A minibinder against an actinomycete SRPBCC family protein

The starting design is a 68-residue minibinder that lays two helices and their connecting loop against an SRPBCC family protein from Actinomycetes.

Target sequence: MPLPIVGTLFYSGPPLHVLHDDYAKQGRIDDRAPVVAAAEVDVDAPPATVWRLLSDVAAWPSWNTDIKSVTLDPAVAVDAAFHWKNGASSIRSRFAVVAAERELTWTGVSTGIRAVHRNTLEPLPGGGVRLRSEESMAAPLIGVIFPSGVLQRSLRKWVEQLKRTAEAA

Starting binder: MKKKKEEAKKELEEELKSLDEGYEKFKKNHRDDGGVDEDNEKLFDLMEIVYRFVRRKLVEELEKKEKQ

This is the structural model for those sequences.
Amino acid sequence: MPLPIVGTLFYSGPPLHVLHDDYAKQGRIDDRAPVVAAAEVDVDAPPATVWRLLSDVAAWPSWNTDIKSVTLDPAVAVDAAFHWKNGASSIRSRFAVVAAERELTWTGVSTGIRAVHRNTLEPLPGGGVRLRSEESMAAPLIGVIFPSGVLQRSLRKWVEQLKRTAEAA
Amino acid sequence: MKKKKEEAKKELEEELKSLDEGYEKFKKNHRDDGGVDEDNEKLFDLMEIVYRFVRRKLVEELEKKEKQ
């Protein structure tokens, strides 16, 4: 039997409020999730510039080619909700960490999938910033449809598009 | 040996049960998340196709063990 059926593949993750309060707000993704990835780039731009692009979620479609829309009401704040469309997915999210120029993290749900997306900024000597993005996605068998390698490439695109936009500003 | 064959069969039966229970929980989570829009319904349908495929492969493996 060649099917890669392991306990992680059937894993649905913790309830959303636990994922939000005990993982996302604590600086962690769900490392047990069937789909986990990270990407990181060094950005030759001030942290404030990168932070503005990251935290202005309503403007994400202007620089990210996959994001169709974002509805935010009223503002980016801890526990504030936003609804957005990324490719073929409609996602409802809540901010878990909003730490200016240091971290933007949210939890999200779509189609029974539970996700944490954590973005951190680390100042570099010489005035730049290291942008790291990491994400976990949990639902049974989600790794068949959306393997960790696919997520990793999506996060790479996310950080690279943000990098290019920040450096061109 | 017959004992090894029975243990392998029981392991497949447990995997099948775990798959079915996990998928039922996934369907419940989808309902409890409060919404279906057209885009998410397509993904939900794709998850069902994947579930049915994986389930069929497990059943096929179980049938092989019964035949042997």

Target residues are always labelled as such; all others belong to the binder. In helix 1, L19 rests on target F10 and L141, and D33 forms a salt bridge with target R114. In helix 2, N40 hydrogen-bonds to target S90 and S110, while M47 and V50 cover a hydrophobic patch around target I145.

All structures and binding outcomes here are computed rather than measured. Each step mutates the parent sequence, the best design so far, and is compared with it.

Q: Tighter or looser binding after K25P+N40Q?

A: Looser, by prediction. K25 touches target S12, and N40 bonds to two target serines. The mutant cannot be placed reliably, but proline may disrupt helix 1, and the longer glutamine may misalign those hydrogen bonds.

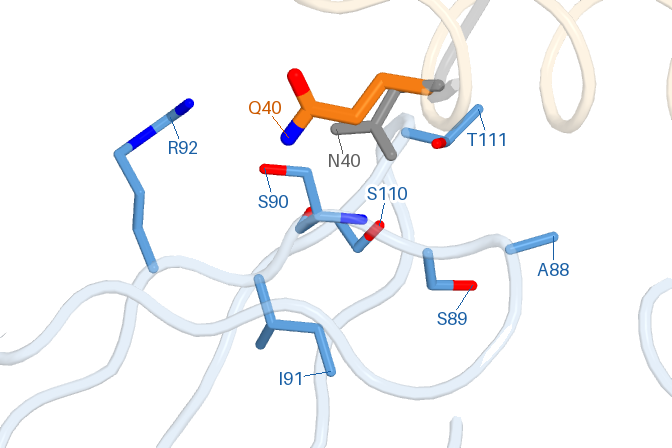
N40Q is overlaid on the parent pose near target S90 and S110, with the old side chain gray, the new orange and target residues blue. Only one of the repeated predictions is pictured each time, with dashes for its possible hydrogen bonds; the text follows the consensus of the predictions, so the two can differ.

Q: What happens to binding when the binder carries D39V+N40Q?

A: Predicted binding deteriorates. Early in helix 2, the parent's D39 lies against target A88. The new contacts are uncertain; N40Q is again a suspect, though never tested alone.

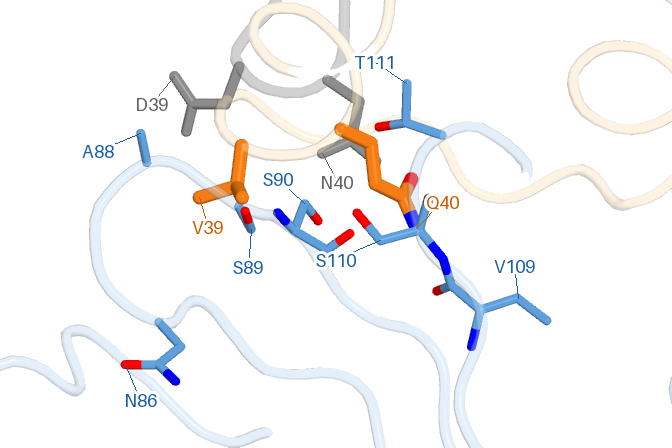
D39V+N40Q is overlaid on the parent pose near target A88, S90 and S110.

Q: If M47L were the only difference from the parent sequence, would binding remain the same?

A: No, it is expected to decrease. M47 nestles against target L141, I142 and I145. No dependable placement emerges, but leucine is also hydrophobic, so its shorter, branched shape may be the problem.

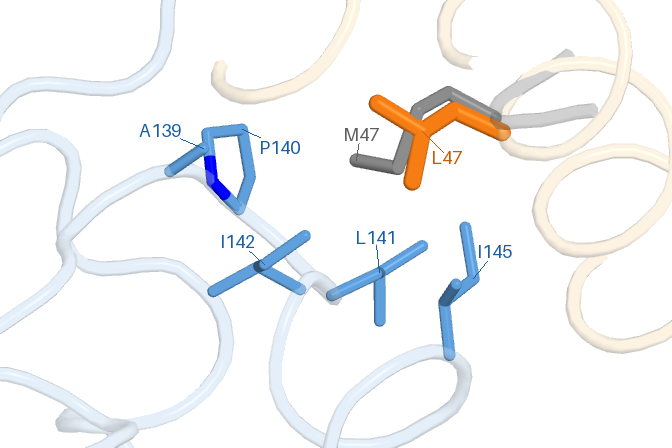
M47L is overlaid on the parent pose near target L141, I142 and I145.

Q: Does N29H+D33V leave binding unchanged?

A: No, computed binding goes down. Both original residues meet target R114 from late in helix 1. The mutant's position is unresolved, but valine cannot keep the salt bridge, a plausible cost.

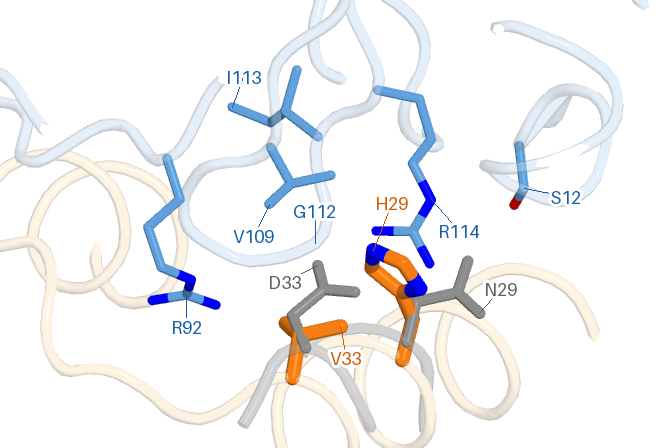
N29H+D33V is overlaid on the parent pose near target R92, V109 and R114.

Q: Is D37T likely to strengthen binding?

A: No, it is predicted to weaken it. From the loop, D37 hydrogen-bonds to target S90. Threonine may lack the reach or alter the loop's shape, though no reliable structure confirms either.

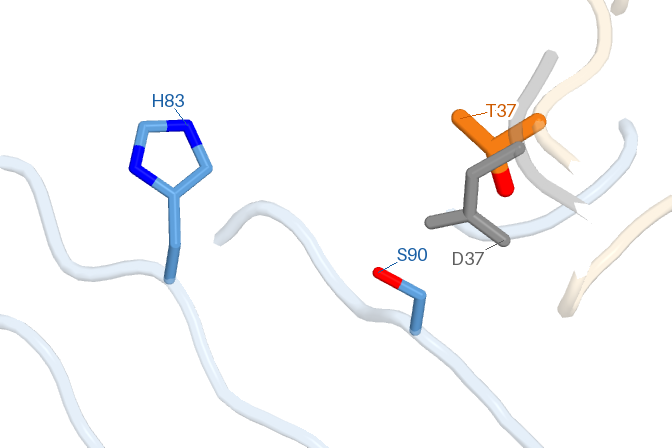
D37T appears with target H83 and S90.

Q: Is binding impaired by K25R+Y51R?

A: Yes, in the prediction. K25 contacts target S12, while Y51 in helix 2 grazes target L141. The new arrangement is unclear, but a charge beside that hydrophobic patch may be unfavorable.

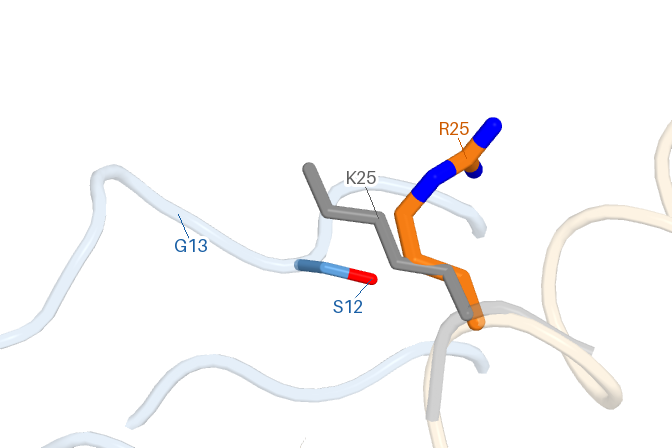
K25R is overlaid on the parent pose near target S12 and G13.

Q: Tighter or looser binding after D33Y+N40S?

A: Looser, as modelled. The mutant has no trustworthy pose, but tyrosine lacks the charge that pairs with target R114, and serine may be too short to bridge target S90 and S110.

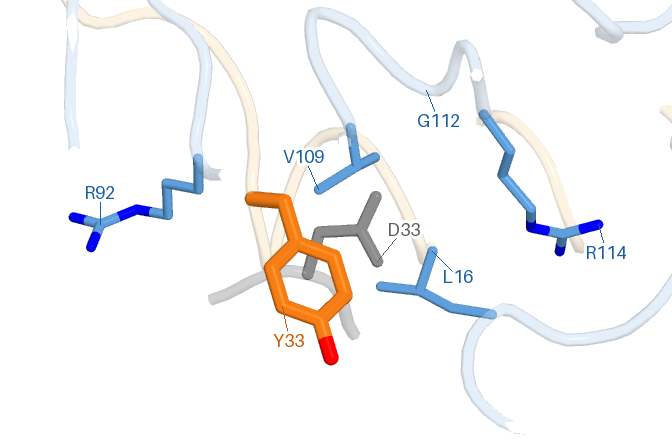
D33Y appears with target R92, V109 and R114.

Q: What happens to binding with G22Y+L46W?

A: It is predicted to deteriorate. G22 in helix 1 skims target F10, S12 and P140, and L46 in helix 2 rests on target I145. The bulky rings may crowd the interface, although their positions are uncertain.

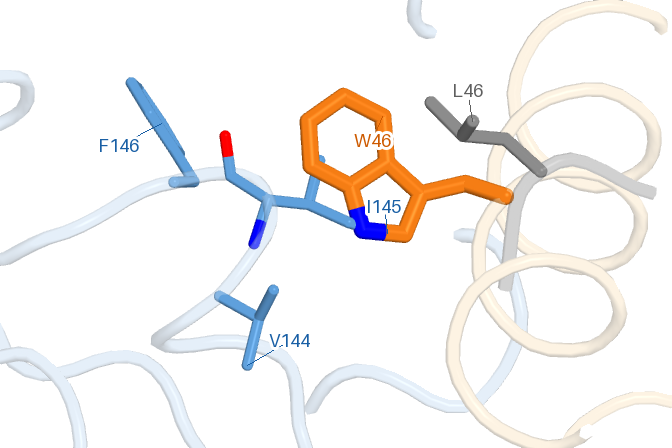
L46W is overlaid on the parent pose near target V144, I145 and F146.

Q: If S18A+D39G were the only difference, would binding remain the same?

A: No, predicted binding would decrease. S18 in helix 1 touches target F10, and D39 touches target A88. Both side chains shrink, but without a credible pose the contacts do not explain the loss.

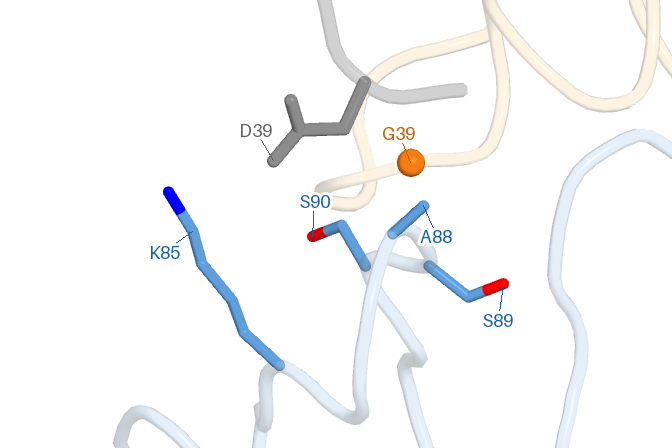
D39G is overlaid on the parent pose near target K85 and A88.

Q: Does E15A+S18I leave binding unchanged?

A: No, computed binding goes up sharply. E15 only brushes target I5 and F10, whereas A15 meets target V6. I18 keeps serine's contact with target F10 and adds target V6. Elsewhere, L58 gains target F10 and K57 loses target L3. Nonpolar side chains probably suit this greasy target helix, though neither mutation can take sole credit. Both enter the parent sequence.

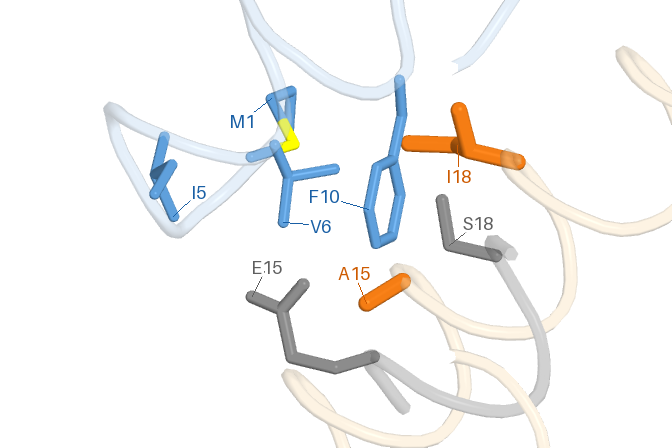
E15A+S18I appears with target I5, V6 and F10.

Q: Is G35L likely to strengthen binding?

A: Yes, and the predicted gain is large. The loop glycine hardly reaches target R92, while leucine packs against target I91 on a strand, and D37 settles against target S90. The new side chain probably buries surface that glycine leaves uncovered. G35L is carried forward.

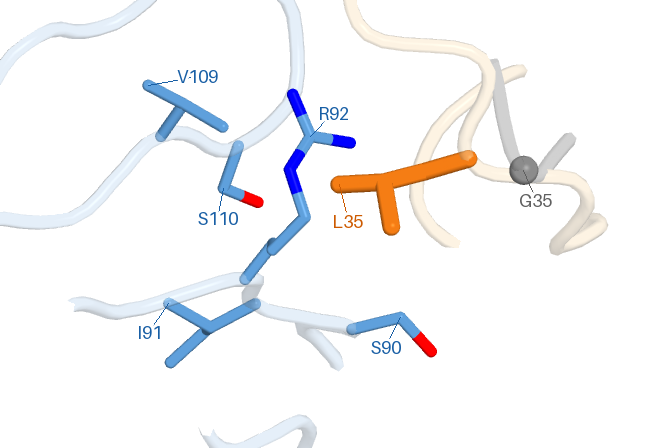
G35L appears with target S90, I91 and R92.

Q: Is binding impaired by I18S+F44Y?

A: Yes, severely, by prediction. The binder shifts its pose, and position 18 trades target V6 and F10 for target G7. In helix 2, F44 grazes target T111, but Y44 finds no lasting partner. Lost hydrophobic packing at 18 is a plausible cause, though tyrosine may contribute.

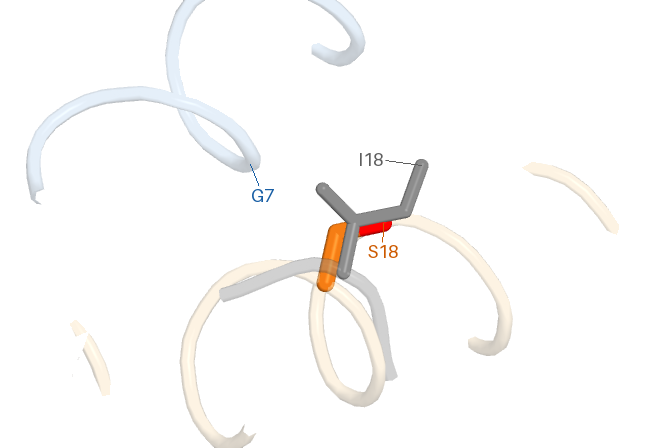
I18S appears near target G7, with the parent overlaid on the new pose.

Q: Tighter or looser binding after A15V+L19V?

A: Looser, as computed. V15 reaches target L3 and V6, more than alanine does, but V19 keeps target F10 while losing target L141. Helix 2 also loses contacts with target T111, I142 and V144. Leucine's length may be needed to span two hydrophobic patches.

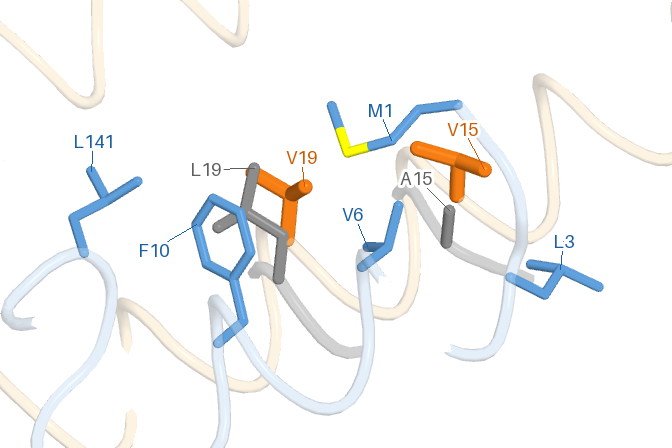
A15V+L19V appears with target L3, V6, F10 and L141.

Q: What happens to binding when the binder carries D39V?

A: Predicted binding stays about level. Valine gives up the salt bridge that D39 now makes with target K85 but still touches target A88, suggesting that the bridge is dispensable. The parent sequence stands.

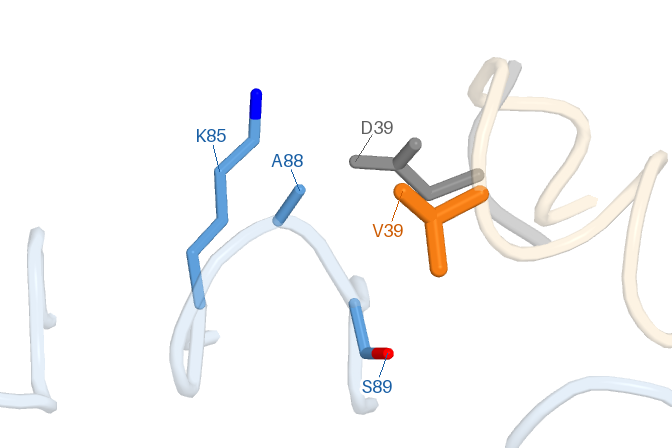
D39V appears with target K85, A88 and S89.

Q: If D39S+L43T were the only difference, would binding remain the same?

A: Yes, roughly, in the prediction. S39 keeps target A88 but drops the salt bridge, and T43 in helix 2 keeps target T111 but loses target I145. Added L35 packing on target S90 and V109 may offset these and other losses. Neither mutation is kept.

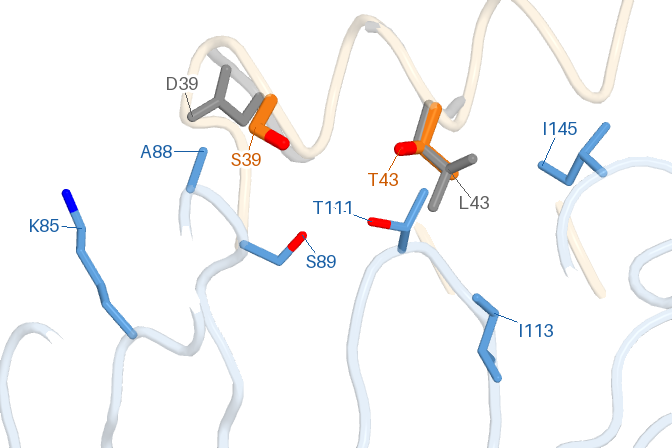
D39S+L43T appears with target K85, A88, T111 and I145.

Q: Does D39G+M47F leave binding unchanged?

A: No, modelled binding goes up. F47 retains methionine's contacts with target I142 and I145 and adds target I113 and A139, so the ring probably fills this hydrophobic site more fully. G39 exchanges the salt bridge for a backbone-to-backbone hydrogen bond with target A88. Their contributions cannot be separated, and D39G also occurs in an earlier losing pair. Both join the parent sequence.

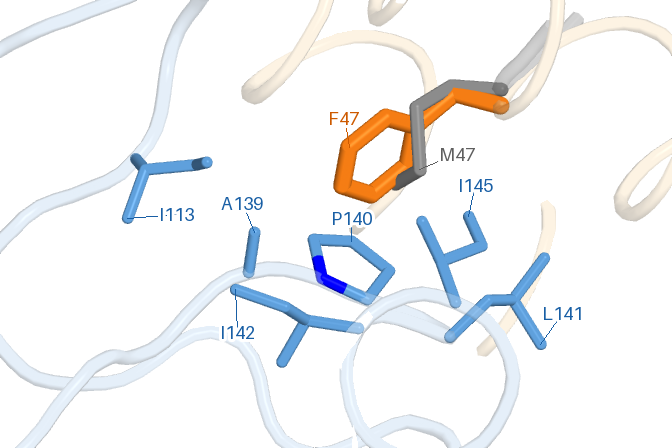
M47F appears with target I113, A139, I142 and I145.

Q: Is G22A+F26H likely to strengthen binding?

A: No, it is predicted to be about neutral. In helix 1, A22 firms up glycine's faint contact with target P140, while H26 keeps target G112 and P140 but loses target A139. Gains and losses may cancel, and the pair is not kept.

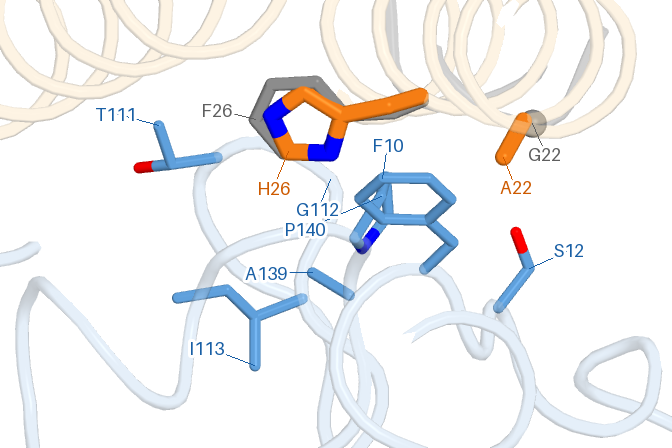
G22A+F26H appears with target G112, A139 and P140.

The best design overall is E15A+S18I+G35L+D39G+M47F, with a confidently modelled interface and far better predicted binding than the start.

Final binder: MKKKKEEAKKELEEALKILDEGYEKFKKNHRDDGLVDEGNEKLFDLFEIVYRFVRRKLVEELEKKEKQ

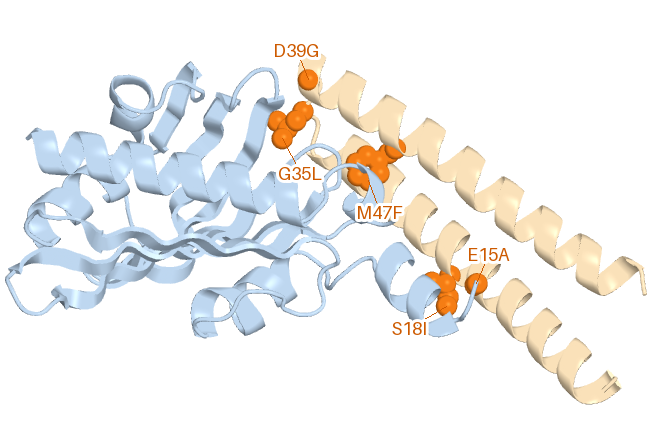
The final complex shows the target in pale blue, the binder in pale orange and the mutated side chains as orange spheres.

The predictions favor hydrophobic coverage of three target areas. Near target V6 and F10, they favor small A15 paired with nonpolar I18, although the latter's contacts vary between models, and L19 reaching across to target L141. At target I91, they favor leucine at 35, the one gain traced to a single mutation. Around target I142 and I145, they favor aromatic F47, introduced with G39 and flanked by L46 and V50.

The favored designs also keep polar anchors: acidic D33 for target R114, D37 for target S90, and the short amide of N40 for target S90, S110 and T111. Position 39 appears not to need a charge. The predictions disfavor threonine at 37 and leucine at 47. Less certainly, because the mutations come in pairs, they argue against replacing D33 or N40, shortening I18 or L19, and introducing proline at 25, arginine at 51 or bulky rings at 22 and 46.